# Fitting a minibinder to an OLD protein-like TOPRIM domain

An arginine on a target loop marks this binding site, meeting several binder residues beside a largely hydrophobic stretch of strand and helix. The target is an OLD protein-like TOPRIM domain-containing protein, and its partner is a 68-residue minibinder. Every structure and binding effect here is computed, not measured.

Target sequence: MGDGGKKLFADIDATLASRRGCLFRRIRSYPILVEGDTEHAAFLATIIERQHELADKVTIVRARGKGILLSLVSVLKHFQMDFGIVHDSDAPYNSKGGNNSMWSLNSSIRNAIASARDSGITVRHKVSIPDFERFLGGEEESKDKPLMAYLAILDNAYLGIVVQNMLNDLVYGENHHPFGSGEGETIAQYEILLREKVISWAENNGLSENIKFKGLA

Starting binder: MSIEELRKYLSPEQAIIFVKNIRDLIKTPLIRNREDFMRYVNLLRELFPDVPFNLTPEDYEKFKKEVE

A model of the two together, with the target as the first chain:
């Protein structure tokens, strides 16, 4: 992340802290787990520009890694805390066409969420296909991704609404499945559905032949 | 998922990330006071048994001050 991104995060955090400090200084807020700084920036921009009431209701918790995200789900379960969670699906295959270890975490995260729900907590779950930057319509290799996401939200009302809808689902949603699919789904059925979503995305984006989506076989 | 199972997905180098996460978590009900802070620190010691976490209850006030 470049120097512009670090300054942006400091400015965003200071702005939200000031607003919370003025009105609701001691309120502890609902956690939303995200993978990294890009989601953090996009959600903060959306709260600041479009949904001010969430400034005192939610806190964006950056996992900074998909494996760490899995651990945070277990931590929040341990403490019996309701939460929202959004993470990338990633691609099914690595650059050599073999299994992608980041993809394998999808089932582990879904299983951890199911365990948390069985313990009595509410978990609202969304998945970015294949990742948050592409969900926003950005380029995979964008420079200074958090700053660009923040600016995109400010400058593009459509993206602002898209992110706002995701944020609303994570805070208020009554359907806790990331794709609105039915109850009783097994972990194996979930993996199949997720794979179908990612492959469909790849087809719609001209990437059917890319080894990360096609694999070796 | 048990703590032992979670270790499969973690390396000792990632311990610093869990410490950085305190700045976000301290704004949630998970870390309301020094007692909650030390419960989180103790969980980190279980996740990373070979990492010497030099965190005391007083460090809660440092993190709280940083995010206020």
């Amino acid at each position: 992340m470049g120097d512009g991104g670090k300054k942006l995060f400091a400015d965003i955090d200071a702005t939200l802290a000031s607003r919370r400090g003025c009105l609701f200084r001691r309120i502890r807020s609902y956690p939303i787990l995200v993978e990294g700084d890009t989601e953090h920036a996009a959600f903060l921009a959306t709260i600041i520009e479009r949904q001010h009431e969430l400034a005192d209701k939610v806190t964006i918790v950056r996992a900074r890694g998909k494996g760490i995200l899995l651990s945070l789900v277990s931590v929040l379960k341990h403490f019996q805390m309701d939460f929202g969670i959004v993470h990338d699906s990633d691609a099914p295959y690595n650059s050599k066409g073999g299994n992608n270890s980041m993809w394998s975490l999808n089932s582990s995260i879904r299983n951890a969420i199911a365990s948390a729900r069985d313990s009595g907590i509410t978990v609202r779950h969304k998945v970015s296909i294949p990742d948050f930057e592409r969900f926003l319509g950005g380029e995979e290799e964008s420079k200074d991704k958090p700053l660009m996401a923040y600016l995109a939200i400010l400058d593009n009302a459509y993206l602002g609404i898209v992110v706002q809808n995701m944020l609303n689902d994570l805070v208020y949603g009554e359907n806790h499945h990331p794709f609105g699919s039915g109850e009783g789904e097994t972990i194996a059925q979930y993996e199949i559905l997720l794979r179908e979503k990612v492959i469909s995305w790849a087809e719609n984006n001209g990437l059917s032949e890319n080894i990360k989506f096609k694999g070796l076989a | 998922m048990s703590i032992e199972e979670l270790r499969k997905y973690l390396s000792p180098e990632q311990a610093i990330i869990f410490v950085k996460n305190i700045r976000d978590l301290i704004k949630t009900p998970l870390i309301r006071n020094r007692e909650d802070f030390m419960r989180y620190v103790n969980l980190l010691r279980e996740l990373f048994p070979d990492v010497p976490f030099n965190l005391t209850p007083e460090d809660y006030e440092k993190f709280k001050k940083e995010v206020e």

Each design makes substitutions in the incumbent, the best binder so far.

Design 1. What is Thr28→Asp likely to do to binding? Prediction: diminish it greatly. Binder Thr28, on helix 2, rests against target Pro31 and Thr59. The aspartate variant cannot be placed reliably, perhaps because a charge is costly to bury there.

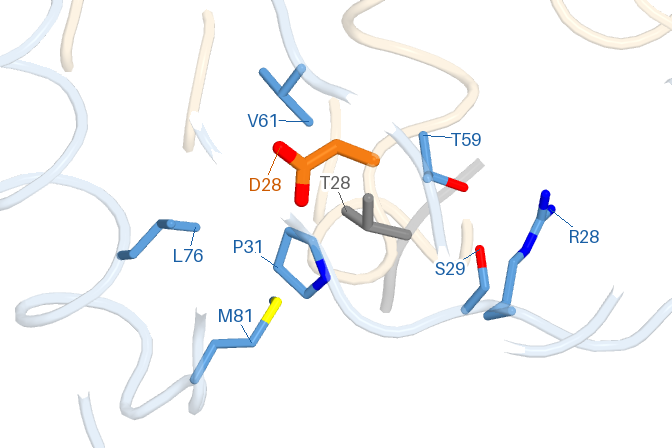
Thr28→Asp overlaid on the earlier pose, with the old side chain gray, the new one orange, and target residues including Pro31 and Thr59 blue. Each close-up shows one of several predicted models, with close polar atoms joined by dashes; the text counts only contacts that most of the models share.

Design 2. Is Ile31→Gln affinity-enhancing, affinity-reducing or neutral? Prediction: strongly affinity-reducing. Binder Ile31 only grazes target Arg28, so its contacts do not explain why the variant lacks a dependable bound model. The isoleucine may support the binder loop it sits in.

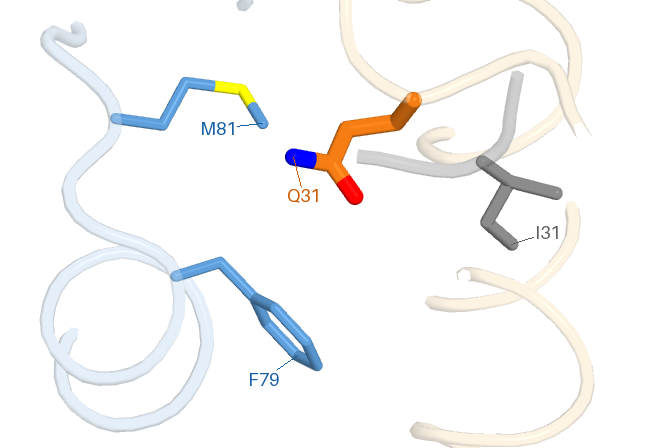
Ile31→Gln overlaid on the earlier pose, with target Phe79 and Met81.

Design 3. Where does Tyr9→His/Arg39→Met stand against the incumbent? Prediction: behind it. Binder Tyr9, on helix 1, touches target Leu70 and Leu105 and hydrogen-bonds to Ser108. Binder Arg39, on helix 3, lies against target Phe79. The variant's placement is uncertain, and either substitution could be responsible.

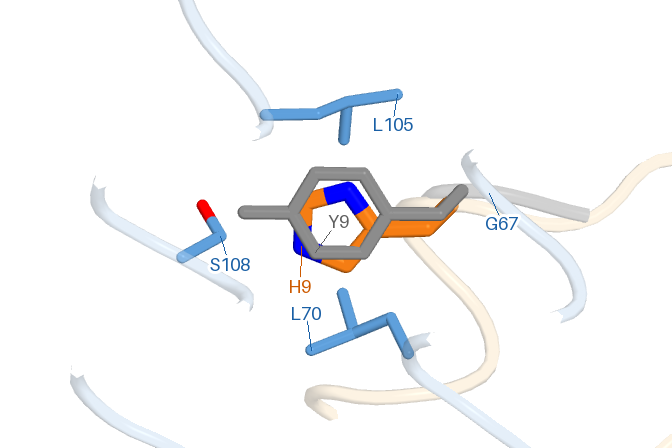
Tyr9→His with target Gly67, Leu70, Leu105 and Ser108.

Design 4. How is binding affected by Tyr40→Gln? Prediction: negatively. Binder Tyr40, on helix 3, covers target Val75. No convincing complex emerges with glutamine, whose flexible, polar side chain probably makes a poor stand-in for the ring.

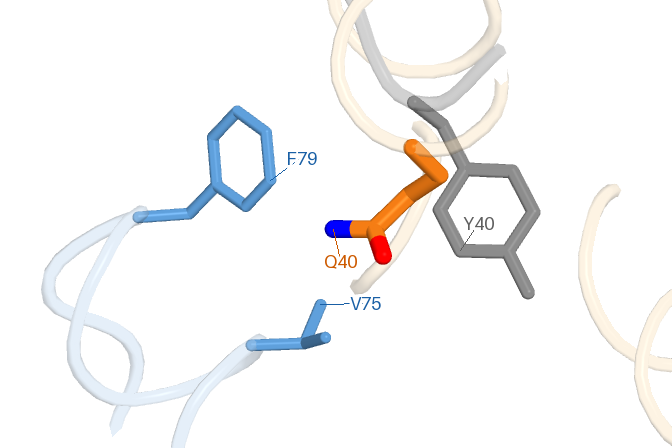
Tyr40→Gln overlaid on the earlier pose, with target Val75 and Phe79.

Design 5. What is Leu25→Phe likely to do to binding? Prediction: enhance it greatly. On binder helix 2, leucine contacts target Val61, while phenylalanine also reaches Leu72 and Leu76. The larger ring appears to fill hydrophobic space between the target's strand and helix. Elsewhere, binder Phe18, Asp24 and Lys27 gain contacts, while Leu6, Tyr9 and Ile17 lose some. This becomes the incumbent.

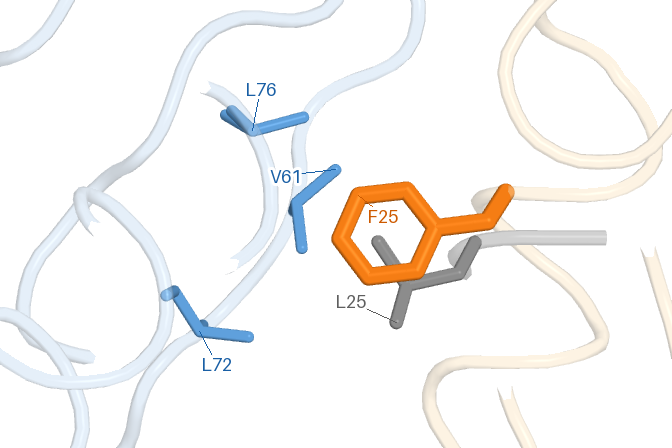
Leu25→Phe with target Val61, Leu72 and Leu76.

Design 6. Does Arg32→Glu/Val67→Tyr count as affinity-enhancing, affinity-reducing or neutral? Prediction: affinity-reducing. Binder loop position 32 trades a backbone hydrogen bond to target Arg28 for simple packing. On binder helix 4, Tyr67 brushes target Phe24 and Arg28, where valine had no lasting contact. The lost bond may matter, but the two effects cannot be separated.

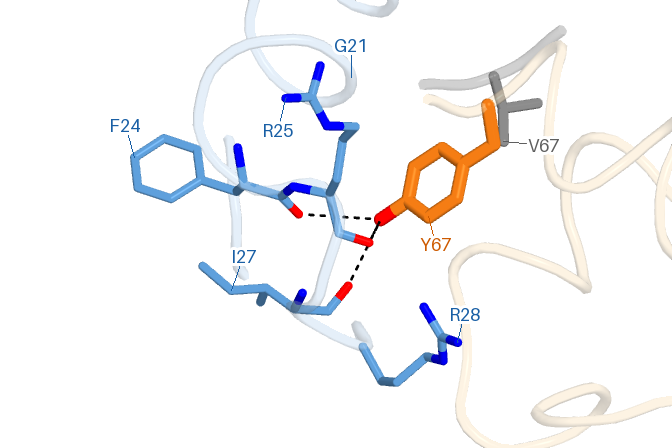
Val67→Tyr with target residues including Phe24 and Arg28.

Design 7. Where does Lys20→Glu/Leu43→Val stand relative to the incumbent? Prediction: ahead of it. On binder helix 2, Lys20 hardly meets target Arg64, whereas Glu20 forms a salt bridge with it. On helix 3, the smaller Val43 loosens leucine's contacts with target Val75 and His78. Charge pairing is a plausible source of the gain, though neither substitution is tested alone. Both carry forward alongside Phe25.

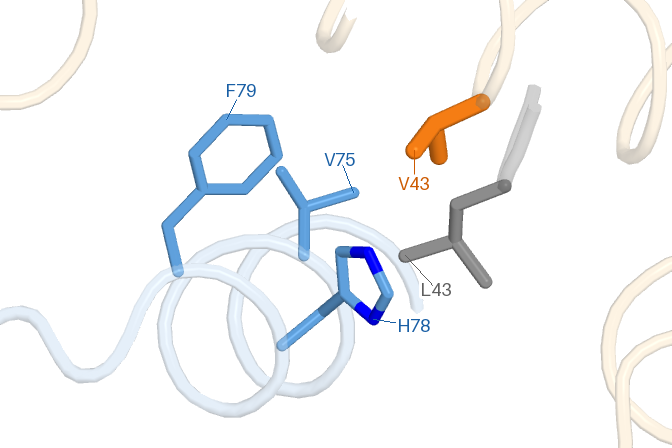
Leu43→Val with target Val75, His78 and Phe79.

Design 8. How does Asp24→Phe affect binding? Prediction: very negatively. Either side chain on binder helix 2 lies against target Thr59 and Val61, although binder Thr28 loses touch with target Thr59. That shift hardly explains so large a drop. This strand surface may suit a small polar residue better than a bulky ring.

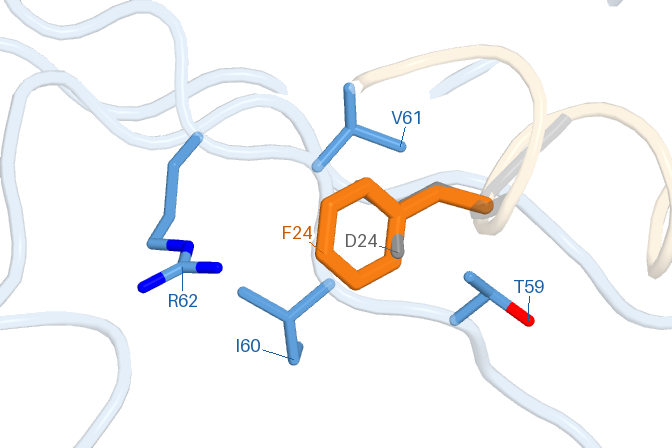
Asp24→Phe with target Thr59, Ile60, Val61 and Arg62.

Design 9. What is Arg39→Lys likely to do to binding? Prediction: probably nothing. Lysine leans on target Phe79 as arginine does, suggesting that either long, positive side chain serves. Binder Thr28 again loses its contact with target Thr59, here without evident cost. The incumbent keeps Arg39.

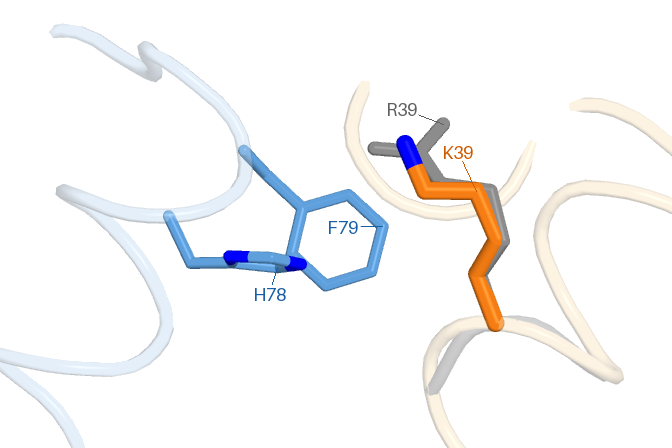
Arg39→Lys with target His78 and Phe79, the old binder overlaid on the new pose.

Design 10. Is Arg32→Asn/Leu47→Val affinity-enhancing, affinity-reducing or neutral? Prediction: strongly affinity-reducing. Binder Asn32 keeps the backbone hydrogen bond to target Arg28 and replaces arginine's packing with further hydrogen bonding. On binder helix 3, Val47 loses leucine's faint contact with target Val75. These modest changes leave the size of the loss unexplained.

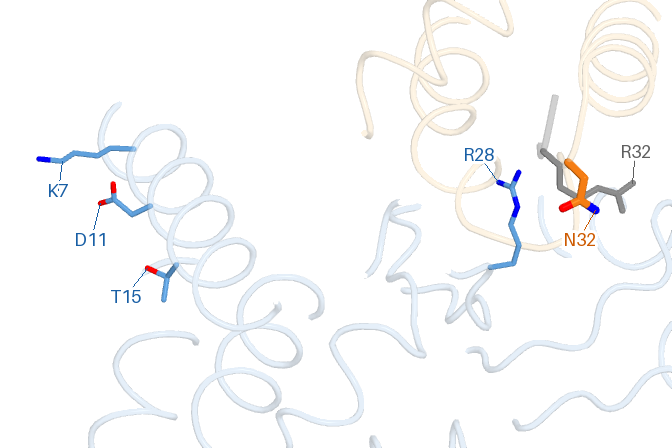
Arg32→Asn with target Lys7, Asp11, Thr15 and Arg28.

Design 11. Where does Leu10→Phe/Thr28→Ser rank against the incumbent? Prediction: far behind. Binder loop residue Leu10 nestles against target Ile68 and Ser71, while binder Thr28 meets target Ser29, Pro31 and Thr59. The variant has no trustworthy bound arrangement. Crowding by the ring or loss of threonine's methyl group could each contribute.

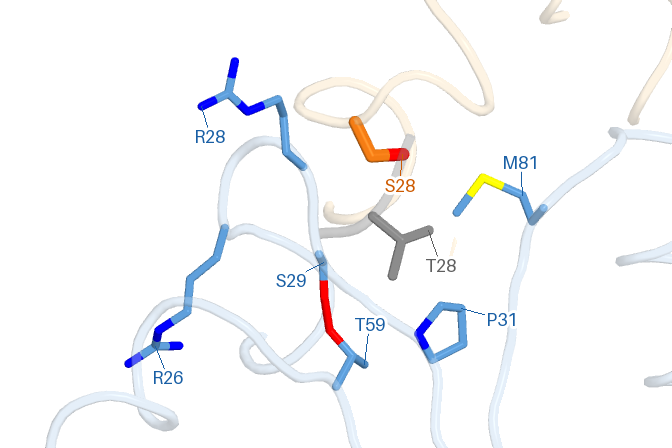
Thr28→Ser with target residues including Ser29, Pro31 and Thr59.

Design 12. How is binding affected by Phe18→Ile? Prediction: very negatively. From binder helix 2, Phe18 spans target Ile68, Ser71 and Leu72. With isoleucine, the binder's position is unresolved. A shorter, branched side chain probably cannot cover the same surface, despite being hydrophobic.

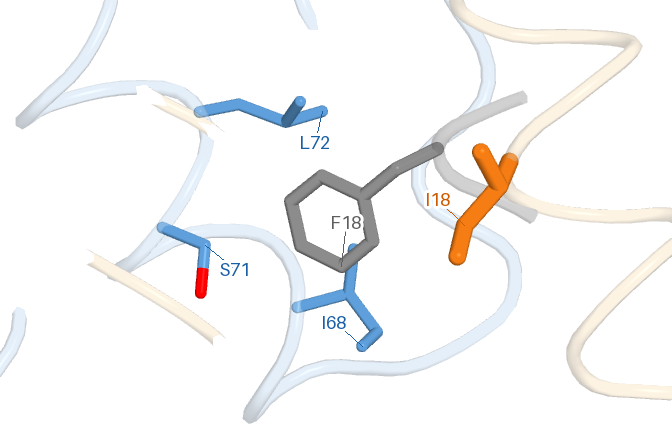
Phe18→Ile with target Ile68, Ser71 and Leu72.

Design 13. What is Leu30→Phe likely to do to binding? Prediction: diminish it. Binder loop residue Leu30 contacts target Leu76 and Phe79, and phenylalanine adds Val75 and Met81. The wider contact does not explain the decline, though the ring might strain the loop.

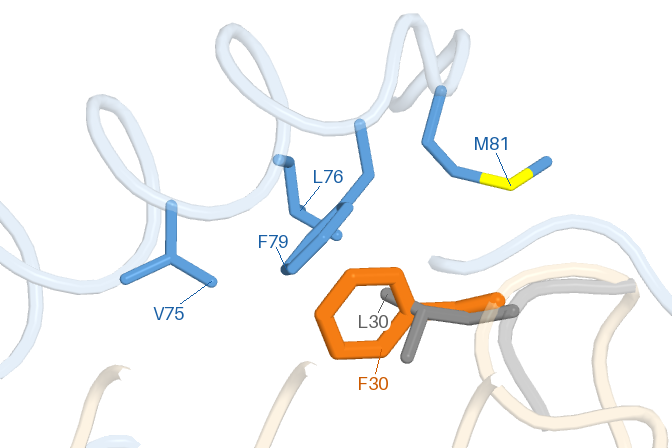
Leu30→Phe with target Val75, Leu76, Phe79 and Met81.

Design 14. Does Arg39→Lys/Tyr40→Phe count as affinity-enhancing, affinity-reducing or neutral? Prediction: strongly affinity-reducing. Binder Arg39 and Tyr40 sit against target Phe79 and Val75 respectively, and the variant cannot be positioned with confidence. Because Arg39→Lys alone is neutral, suspicion falls on losing the tyrosine hydroxyl, although the contacts show no role for it and the substitutions could interact.

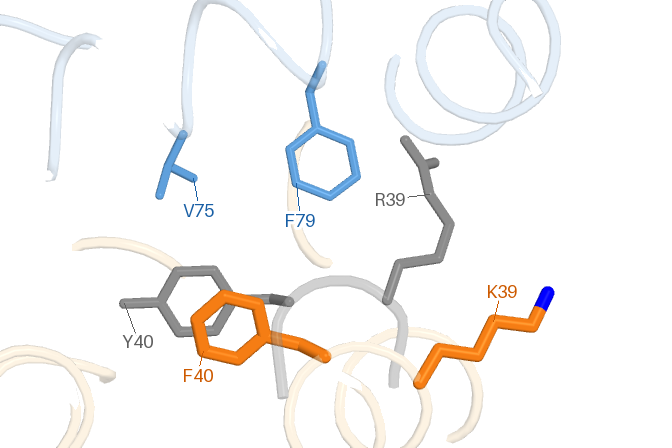
Arg39→Lys/Tyr40→Phe with target Val75 and Phe79.

Design 15. Where does Tyr40→Leu stand against the incumbent? Prediction: far behind. Leucine might seem a natural partner for target Val75, yet it yields no reliable complex. Together with the glutamine and phenylalanine variants, this suggests that binder position 40 needs both ring and hydroxyl.

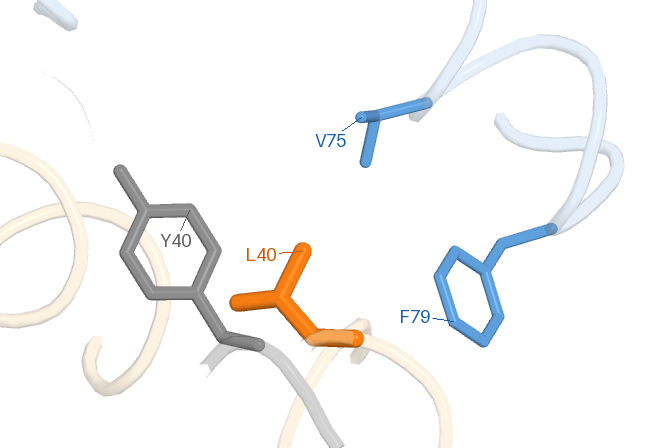
Tyr40→Leu with target Val75 and Phe79.

Design 16. How does Pro29→Gly affect binding? Prediction: positively. In the binder loop, proline presses against target Arg28 and Met81, which glycine only skims. However, binder Thr28 and Leu30 now reach target Met81, and binder Ile17 regains target Arg64, while binder Arg32 loses its packing against target Arg28. Glycine's flexibility may let its neighbours settle closer. The substitution is kept.

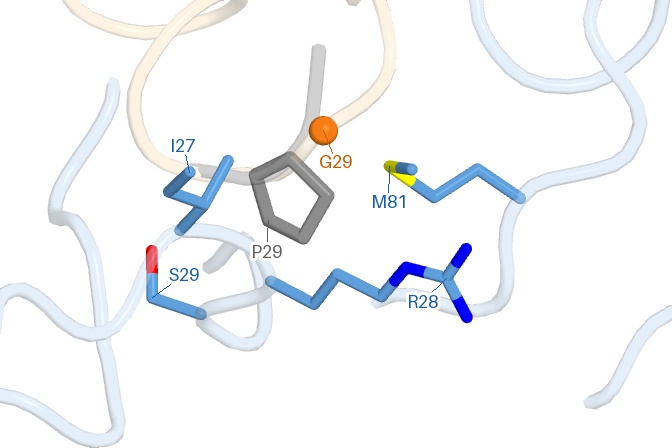
Pro29→Gly with target Ile27, Arg28, Ser29 and Met81.

The best design overall is design 16, which carries Lys20→Glu/Leu25→Phe/Pro29→Gly/Leu43→Val. Its interface is modelled with confidence, and it is predicted to bind far better than the start.

Final binder: MSIEELRKYLSPEQAIIFVENIRDFIKTGLIRNREDFMRYVNVLRELFPDVPFNLTPEDYEKFKKEVE

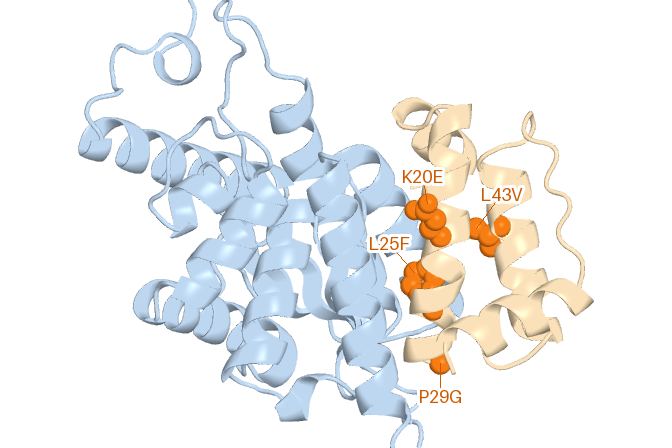
The final complex, with the target pale blue, the binder pale orange, and side chains that differ from the start as orange spheres.

So what does this target want? The predictions favor aromatic rings at binder positions 18 and 25, covering target Val61, Ile68 and Leu72, and tyrosine at position 40 against target Val75. Along the target's strands, they favor the binder's small Asp24 and Thr28, followed by a flexible Gly29 and a moderately sized Leu30 beside target Phe79 and Met81. Binder position 39 accepts arginine or lysine. Binder Glu20 and Val43 are favored as a pair, although the salt bridge to target Arg64 is not among the final model's contacts.

The predictions argue against bulky rings at binder positions 24 and 30, aspartate at 28, and replacing Phe18, Ile31 or Tyr40. Binder Tyr9, Leu10, Arg32 and Leu47 also seem worth keeping, though they are changed only in pairs. Added bulk is favored where there appears to be hydrophobic space to fill, as at position 25, and extra contact alone is no guarantee.